# Minibinder variants against a putative pterin-4-alpha-carbinolamine dehydratase

The target was a putative pterin-4-alpha-carbinolamine dehydratase from Actinomycetes.

Target sequence: MRMDDASEWQRDGDTIRRTVVASDFRTAIAIVNEIAEQAEALNHHPDIDIRWRTLHLALTTHDAGGLTDLDYKLAARIDGIVADHQA

Starting binder sequence: QDELDRLVRDLVRTFRYALGESSGIRIKKLSVETKGDYTDVAIIYAAEDGSPYMSFRVRMSNELARRFLRALLF

Modelled complex:
């Protein structure tokens, strides 16, 4: 489930992307707020596109011109957040 | 009503985290577009040197958007 098992995230060049469908809009916003807290803790932030209850998430490290360990670390934390809301 | 107010607070909290007040991140672009039954709000953040930092985009009901923008901007 770690960095070597990023099956929920799709690689798109220098970016990894995940689509999350929440049970409703309120749940989607709750997930986003939890992601924001983890992003602040890591000082590393994703691009977030919220379409009603669907989240499109993208991670890259702009300063490095591609993916770094921070992208995968935040992706793993996001996966945990999503799993807690889908259980 | 209370549920809508909570959603507004949650959205404002998300935007405040994204603003990075202590980090020098600034809003490069704020766009609001109403399309009948919904509103798209998009914010593009940039670092002090103008390089891209993150983008945040949300599609929501017109009522929620109006309340959210009022709380965020005023």
């Amino acid at each position: 489930m770690r960095m070597d098992d990023a099956s929920e995230w799709q690689r798109d060049g220098d970016t990894i992307r995940r689509t999350v469908v929440a049970s409703d809009f309120r749940t989607a916003i709750a997930i986003v707020n939890e992601i924001a807290e983890q992003a602040e803790a890591l000082n590393h932030h994703p691009d977030i596109d919220i379409r009603w209850r669907t989240l499109h998430l993208a991670l890259t490290t702009h300063d490095a011109g591609g993916l770094t360990d921070l992208d995968y670390k935040l992706a793993a934390r996001i996966d945990g957040i999503v799993a807690d809301h889908q259980a | 009503q209370d549920e809508l107010d909570r959603l507004v607070r949650d959205l404002v909290r998300t935007f405040r985290y994204a603003l990075g007040e202590s980090s020098g991140i600034r809003i490069k672009k704020l766009s609001v577009e109403t399309k009948g039954d919904y509103t798209d709000v998009a914010i593009i953040y940039a670092a002090e040197d103008g390089s891209p930092y993150m983008s945040f985009r949300v599609r929501m009901s017109n009522e929620l958007a109006r309340r959210f923008l009022r709380a965020l901007l005023f």

All structures and outcomes here were predicted computationally, and none was checked by experiment.

## Helix 1 and the pairing strand

Step 1 made Arg13→Glu and Tyr53→Gln in the starting binder. Arg13, in helix 1, grazed target Asn33, while Tyr53, in strand 3, lay against target His45 and hydrogen-bonded to it. In the model, the pair appeared to leave the binder worse at binding. Glu13 made no steady contact, and Gln53 only brushed target His45, His62 and Asp63. Lost packing on His45 may have contributed.

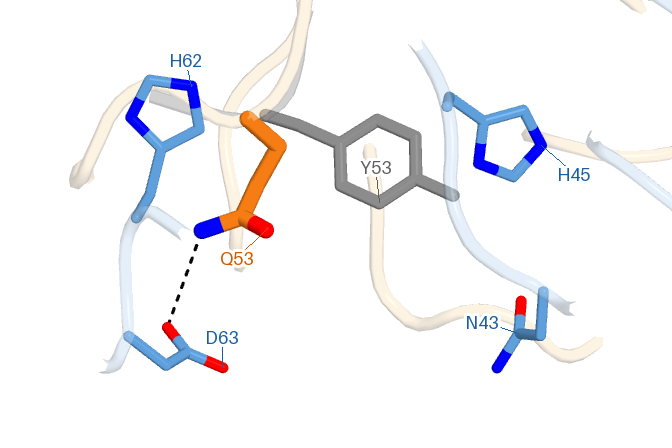
Tyr53→Gln near target Asn43, His45, His62 and Asp63, with the old side chain gray, the new one orange and target residues blue. Only one of the repeated predictions is pictured each time, with dashes for its possible hydrogen bonds; the text follows the consensus of the predictions, so the two can differ.

Step 2 tried Leu11→Phe in helix 1 and Tyr38→Trp in strand 2, whose original side chains rested on target Ile29 and Trp52, respectively. Placed in the starting design, these mutations shifted predicted binding very unfavorably. The binder could not be placed reliably, perhaps because one or both larger side chains did not fit.

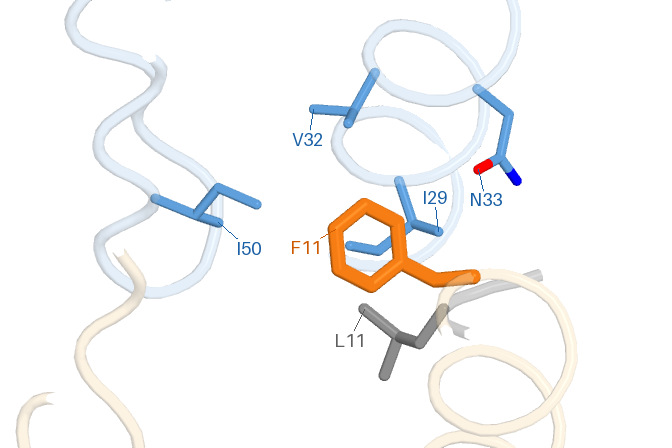
Leu11→Phe beside target Ile29, Val32, Asn33 and Ile50.

Step 3 combined Asp10→Ala and Arg57→Pro. Asp10 had a backbone hydrogen bond to target Asn33, and Arg57, in strand 3, paired its backbone with target Ile48 and Ile50. Relative to the start, the modelled interaction became far weaker, with no dependable pose. Proline lacks an amide hydrogen and probably disrupted the strand pairing.

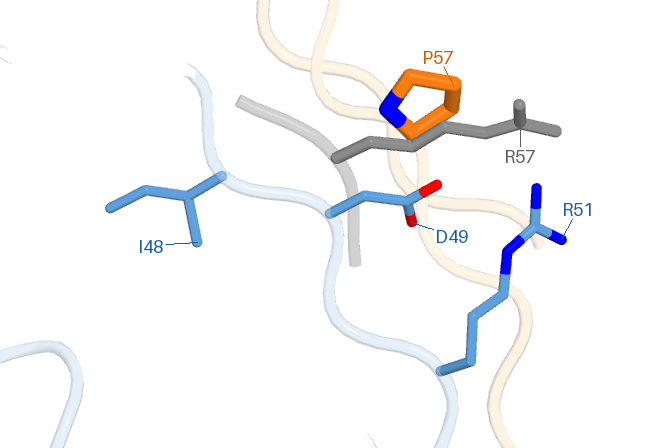
Arg57→Pro, laid onto the earlier design's pose, with target Ile48, Asp49 and Arg51.

Step 4 evaluated Ser55→Tyr and Leu64→Trp. Ser55 hydrogen-bonded to target Asp47 and paired with target Ile48, while Leu64, in helix 2, touched target Phe25. This binder was predicted to bind more weakly than the start. Its position was uncertain, so crowding by the aromatic rings remained only a possible explanation.

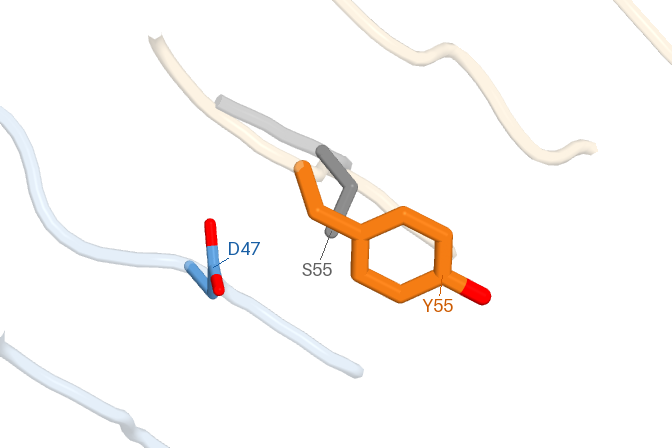
Ser55→Tyr beside target Asp47.

Step 5 introduced Thr14→Leu and Met60→Val. Thr14, in helix 1, hydrogen-bonded to target Asn33, and Met60, in strand 3, lightly touched target Phe25 and Trp52. The computed effect on binding was strongly detrimental, and no reliable pose emerged. Leucine's shape may have fitted poorly, or shortening Met60 may have unsettled the binder's own packing.

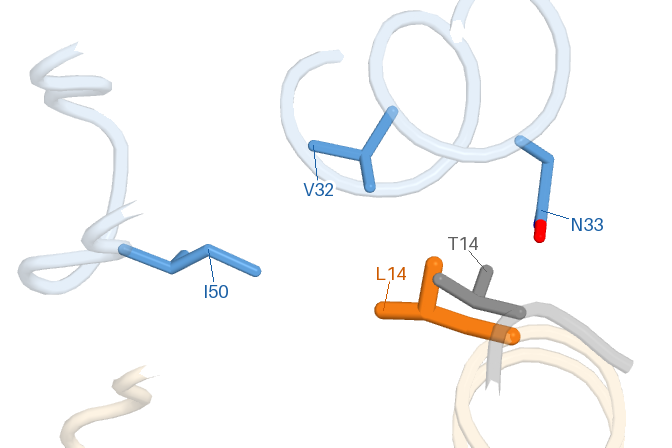
Thr14→Leu near target Val32, Asn33 and Ile50.

Step 6 made Ser55→Arg and Arg57→Tyr, at strand 3 positions facing target Asp47 and Asp49; Arg57 also sat near the like charge of target Arg51. The variant's predicted engagement likely remained steady. Arg55 lay against target Asp47, and Tyr57 contacted target Asp49 and hydrogen-bonded to target Arg51. The backbone pairing survived, which may explain the tolerance. The start remained the best design so far.

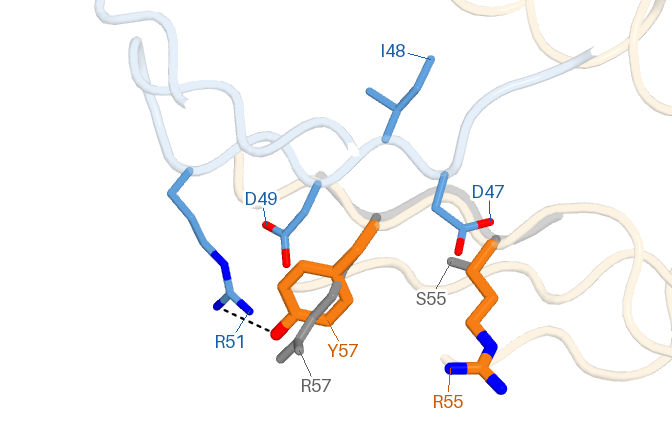
Arg57→Tyr and Ser55→Arg with target Asp47, Ile48, Asp49 and Arg51.

## The wider sheet and the helix face

Step 7 tried Ile25→Arg in strand 1 and Ala42→Leu in strand 2, where neither residue had steady target contact. In the model, the mutations appeared to leave the binder better at binding, and both were carried forward. Arg25 formed a salt bridge with target Glu40 and a hydrogen bond to target Asn43, while Leu42 stayed off the interface. Arginine's reach and charge probably outweighed the loss of binder Tyr53's hydrogen bond to target His45 and binder Pro52's contact with target His62.

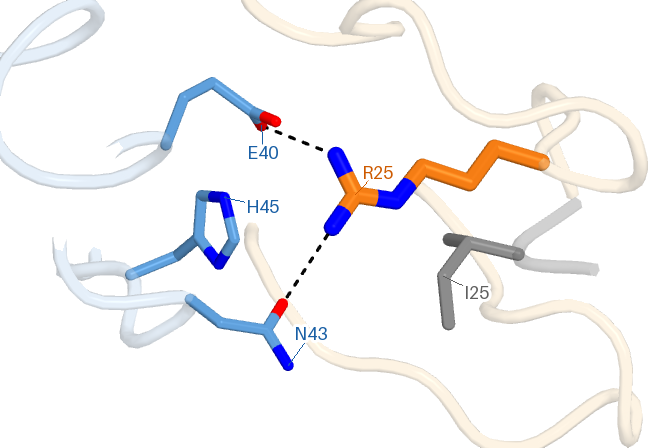
Ile25→Arg near target Glu40, Asn43 and His45.

Step 8 combined Leu11→Asp and Arg59→Met. Leu11 touched target Ile29; Arg59, in strand 3, paired with target Ile50 and lay along target Arg51 and Trp52. Placed in the best design so far, the pair shifted predicted binding very unfavorably, leaving no trustworthy pose. Burying a carboxylate against a hydrophobic surface was a plausible cause, though Met59 could have shared the blame.

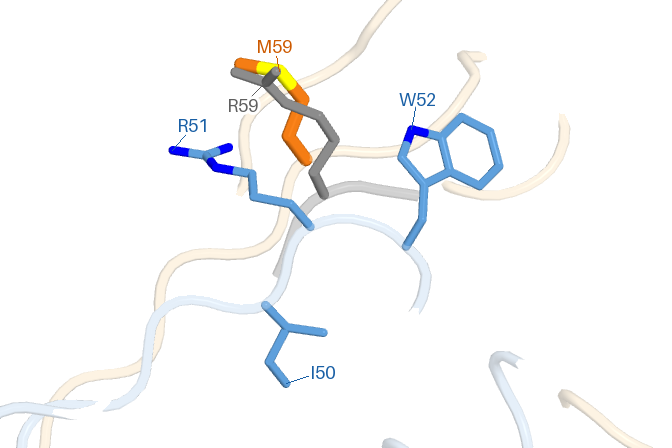
Arg59→Met beside target Ile50, Arg51 and Trp52.

Step 9 made Leu11→Val and Arg57→Asn, shortening the side chains that met target Ile29 and Asp49. Relative to the best design so far, the modelled interaction became weaker. Val11 touched target Phe25 and Ile29, and Asn57 hydrogen-bonded to target Asp49. However, binder Arg6, Thr14 and Met54 lost contacts, suggesting that the binder sat less snugly overall.

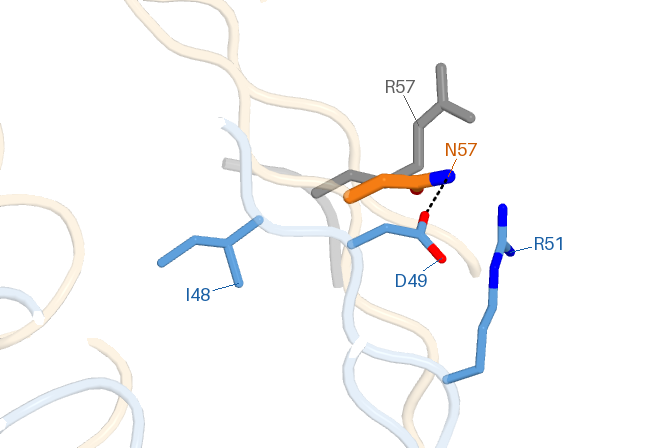
Arg57→Asn with target Ile48, Asp49 and Arg51.

Step 10 evaluated Thr14→Ile and Ala47→Tyr. Thr14 hydrogen-bonded to target Asn33, and Ala47, in strand 2, had no lasting target contact. This binder was predicted to bind more strongly than the best design so far, and both mutations were kept. Ile14 traded hydrogen bonding for packing against target Val32 and Asn33, while Tyr47 made no steady contact. Unlike the leucine of step 5, isoleucine retains threonine's beta branch, which may have helped its nonpolar surface fit.

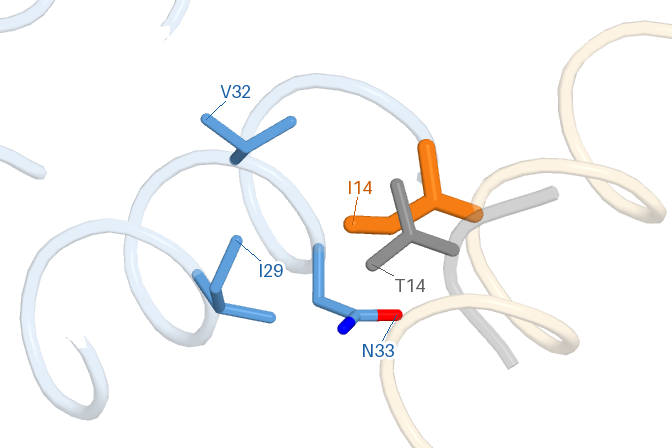
Thr14→Ile near target Ile29, Val32 and Asn33.

## Around target Asn33 and Arg51

Step 11 introduced Arg13→His and, in a loop, Gly20→Tyr. The old residues only grazed target Asn33 and Glu40, respectively. The predicted effect on binding was strongly detrimental. His13 still grazed Asn33 and Tyr20 found no steady partner, while binder Asp10 lost its hydrogen bond to target Asn33 and binder Tyr17 left target Glu37. Replacing a flexible glycine may have strained the loop and shifted the helix.

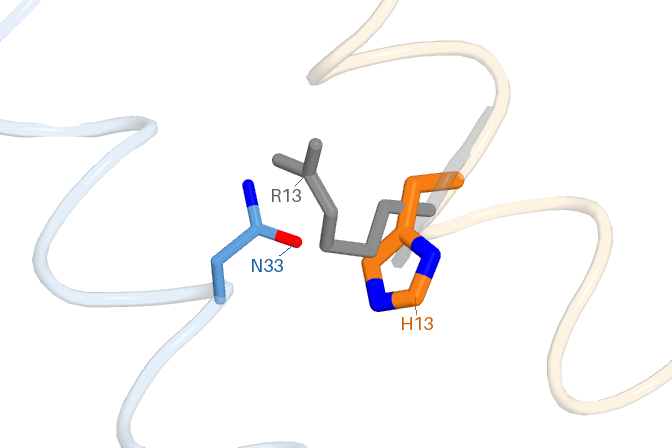
Arg13→His beside target Asn33.

Step 12 tried Tyr38→Ser and Arg59→Glu. Both old residues leaned on target Trp52, with Arg59 also close to target Arg51. The variant's modelled engagement likely faded sharply. Binder Glu59 and Asp40 gained salt bridges to target Arg51, but Ser38 scarcely reached Trp52. Charge pairing apparently did not make up for lost aromatic packing, and Glu59 may itself have been harmful.

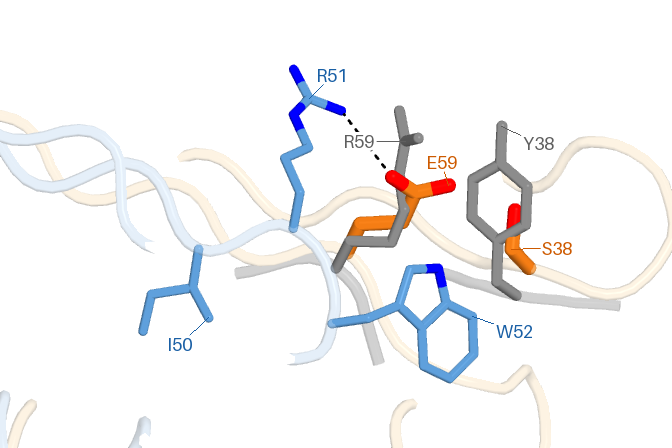
Arg59→Glu and Tyr38→Ser with target Ile50, Arg51 and Trp52.

Step 13 combined Arg13→Glu and Arg57→Met. Arg13 brushed target Asn33, and Arg57 by now had a salt bridge with target Asp49. In the model, the pair appeared to leave the binder far worse at binding. Glu13 still brushed Asn33, and Met57 kept the backbone pairing and lay against target Asp49 and Arg51. The lost salt bridge may have mattered, as may the added negative charge near an acidic target helix.

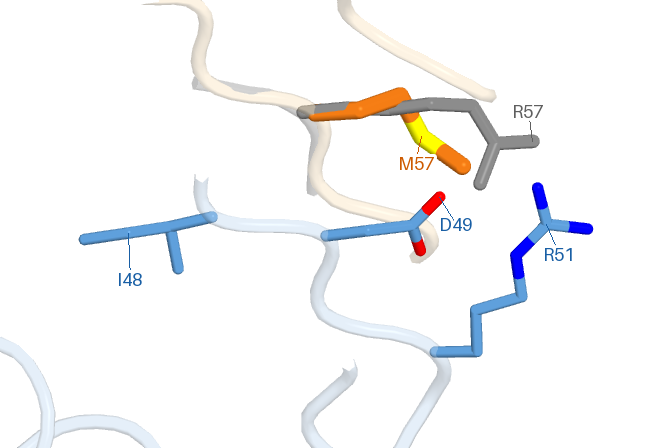
Arg57→Met near target Ile48, Asp49 and Arg51.

## Around target Glu37, Glu40 and His45

Step 14 made Tyr17→Gln and Tyr53→Ile. Tyr17, in helix 1, covered target Ala36 and Glu37, and Tyr53 rested on target His45. Placed in the best design so far, the mutations left predicted binding about where it was, and were not kept. Gln17 touched target Ala36 and Glu40, and Ile53 still met His45, suggesting that neither aromatic ring was essential.

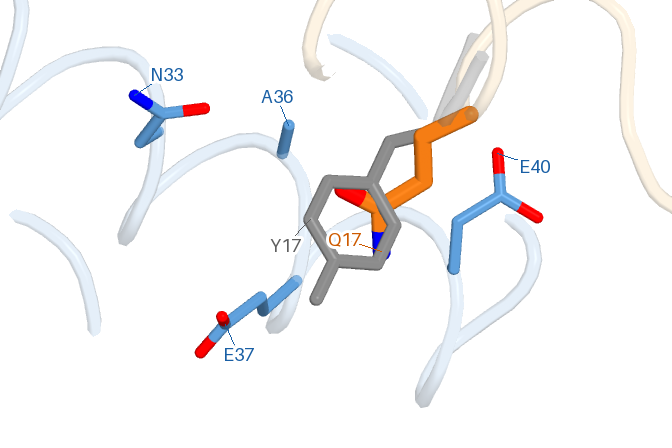
Tyr17→Gln with target Asn33, Ala36, Glu37 and Glu40.

Step 15 introduced Arg6→Ile and Arg25→Ile. Arg6, in helix 1, lay against the like-charged target Arg26, while Arg25 engaged target Glu40 and Asn43. Relative to the best design so far, the computed interaction became far weaker. Ile6 hardly reached Arg26 and Ile25 had no steady contact, although binder Tyr53 gained hydrogen bonds to target Glu40 and His45. Together with step 7, this pointed to Arg25 as valuable, though neither step isolated it.

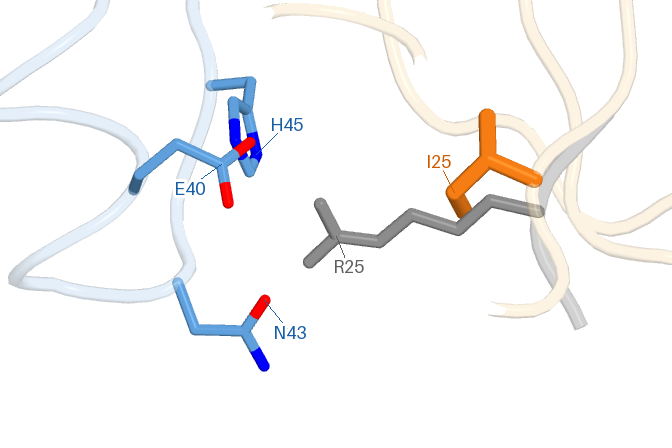
Arg25→Ile near target Glu40, Asn43 and His45.

Step 16 evaluated Tyr17→Arg and Phe56→Leu. Tyr17 lay on target Ala36 and Glu37, and Phe56, in strand 3, on target Ile48 and Ile50. This binder was predicted to bind more strongly than the best design so far, and both mutations were carried forward. Arg17 stretched along target Ala36, Glu37 and Glu40, forming a salt bridge with Glu37 and a hydrogen bond to the backbone of target Asn33. Leu56 kept only the Ile48 contact. Charge complementarity seemed the likelier source of the gain, though the mutations were not separated.

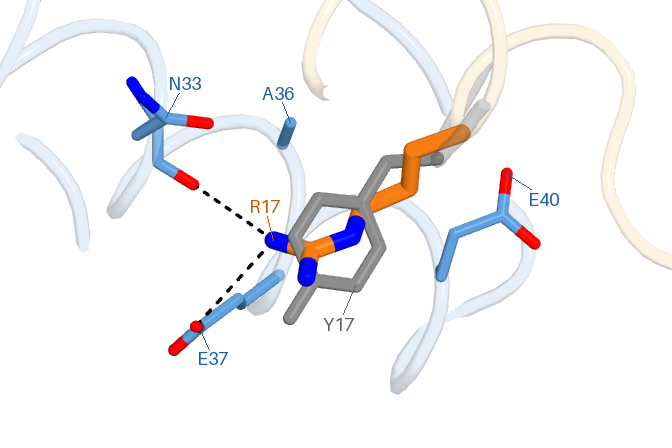
Tyr17→Arg with target Asn33, Ala36, Glu37 and Glu40.

## Along strand 3

Step 17 tried Arg17→Val and Arg59→Glu, replacing the partner of target Glu37 and a residue lying on target Arg51 and Trp52. The variant's predicted engagement likely faded a great deal. Val17 touched only target Ala36, and Glu59 formed a salt bridge with Arg51 but left Trp52. Losing Arg17's polar contacts probably hurt, and, as in step 12, pairing with target Arg51 brought no rescue.

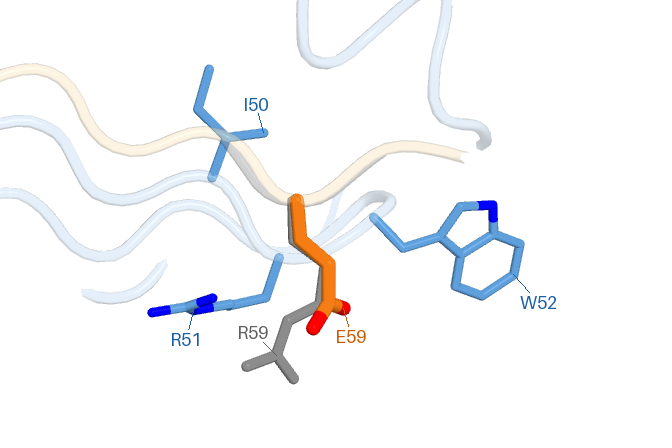
Arg59→Glu beside target Ile50, Arg51 and Trp52.

Step 18 combined Thr39→Ser and Tyr53→Arg. Thr39, in strand 2, had no steady target contact, and Tyr53 sat against target His45. In the model, the pair appeared to leave the binder much worse at binding. Ser39 stayed off the interface, and Arg53 only skimmed target His45 and His62. Binder Arg25 lost its hydrogen bond to target Asn43, and binder Met54 left target Ile48. As in step 1, a flexible polar side chain seemed a poor cover for His45.

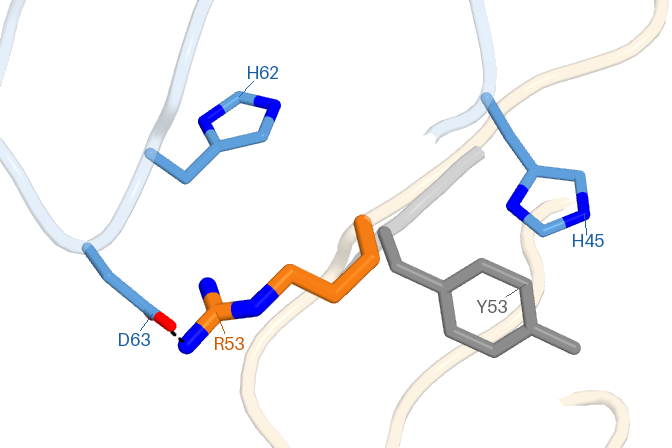
Tyr53→Arg near target His45, His62 and Asp63.

Step 19 made Arg13→Pro and Arg57→Lys. Arg13 lightly touched target Asn33, and Arg57 held its salt bridge with target Asp49. The computed effect on binding was detrimental. Lys57 kept the strand pairing but not the salt bridge. Pro13 still grazed Asn33 but may have distorted helix 1, since binder Arg17 lost its hydrogen bond to that residue's backbone.

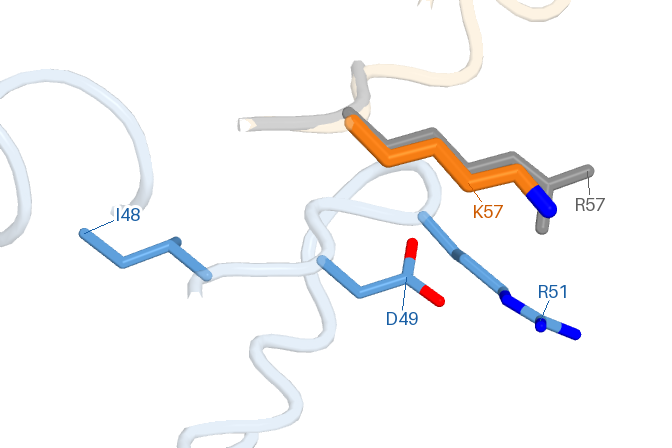
Arg57→Lys with target Ile48, Asp49 and Arg51.

## The whole interface

The best design overall came from step 16 and was predicted to bind far better than the start, with a confidently modelled interface. It carried Thr14→Ile, Tyr17→Arg, Ile25→Arg, Ala42→Leu, Ala47→Tyr and Phe56→Leu.

Final binder sequence: QDELDRLVRDLVRIFRRALGESSGRRIKKLSVETKGDYTDVLIIYAYEDGSPYMSLRVRMSNELARRFLRALLF

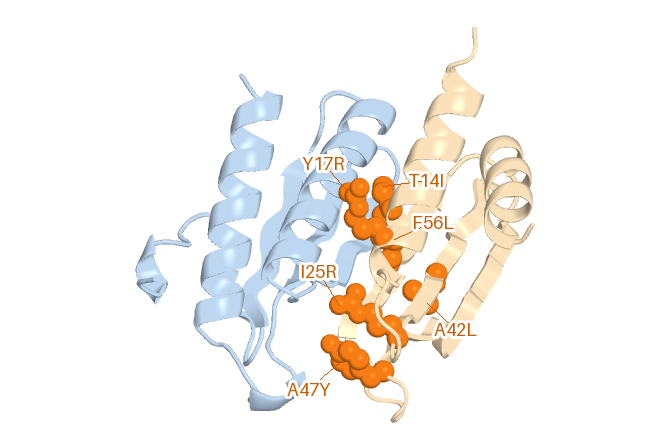
The final complex, with the target pale blue, the binder pale orange and side chains that differ from the start as orange spheres.

Because mutations came in pairs, preferences at single positions remained inferences. The predictions favored a binder whose strand 3 paired with target Ile48 and Ile50 through the backbone of positions 55, 57 and 59. Arginine at 57 suited target Asp49, although tyrosine was tolerated alongside Arg55. Tyrosine or isoleucine at 53 covered target His45, and binder Tyr38 and Arg59 were best left against target Trp52.

Against the target helix, the predictions favored aliphatic side chains at binder positions 7, 11, 14, 58 and 64, covering target Phe25, Ile29 and Val32, with leucine at 11 and isoleucine at 14. Arginines at 17 and 25 complemented target Glu37 and Glu40.

The predictions disfavored variants with proline in the pairing strand or helix 1, a change of size or charge at 11, glutamine or arginine at 53, or glutamate at 59 despite its salt bridge. Every variant that replaced binder Arg13 also fared worse, which its slight contact did not explain, so the predictions favored keeping it.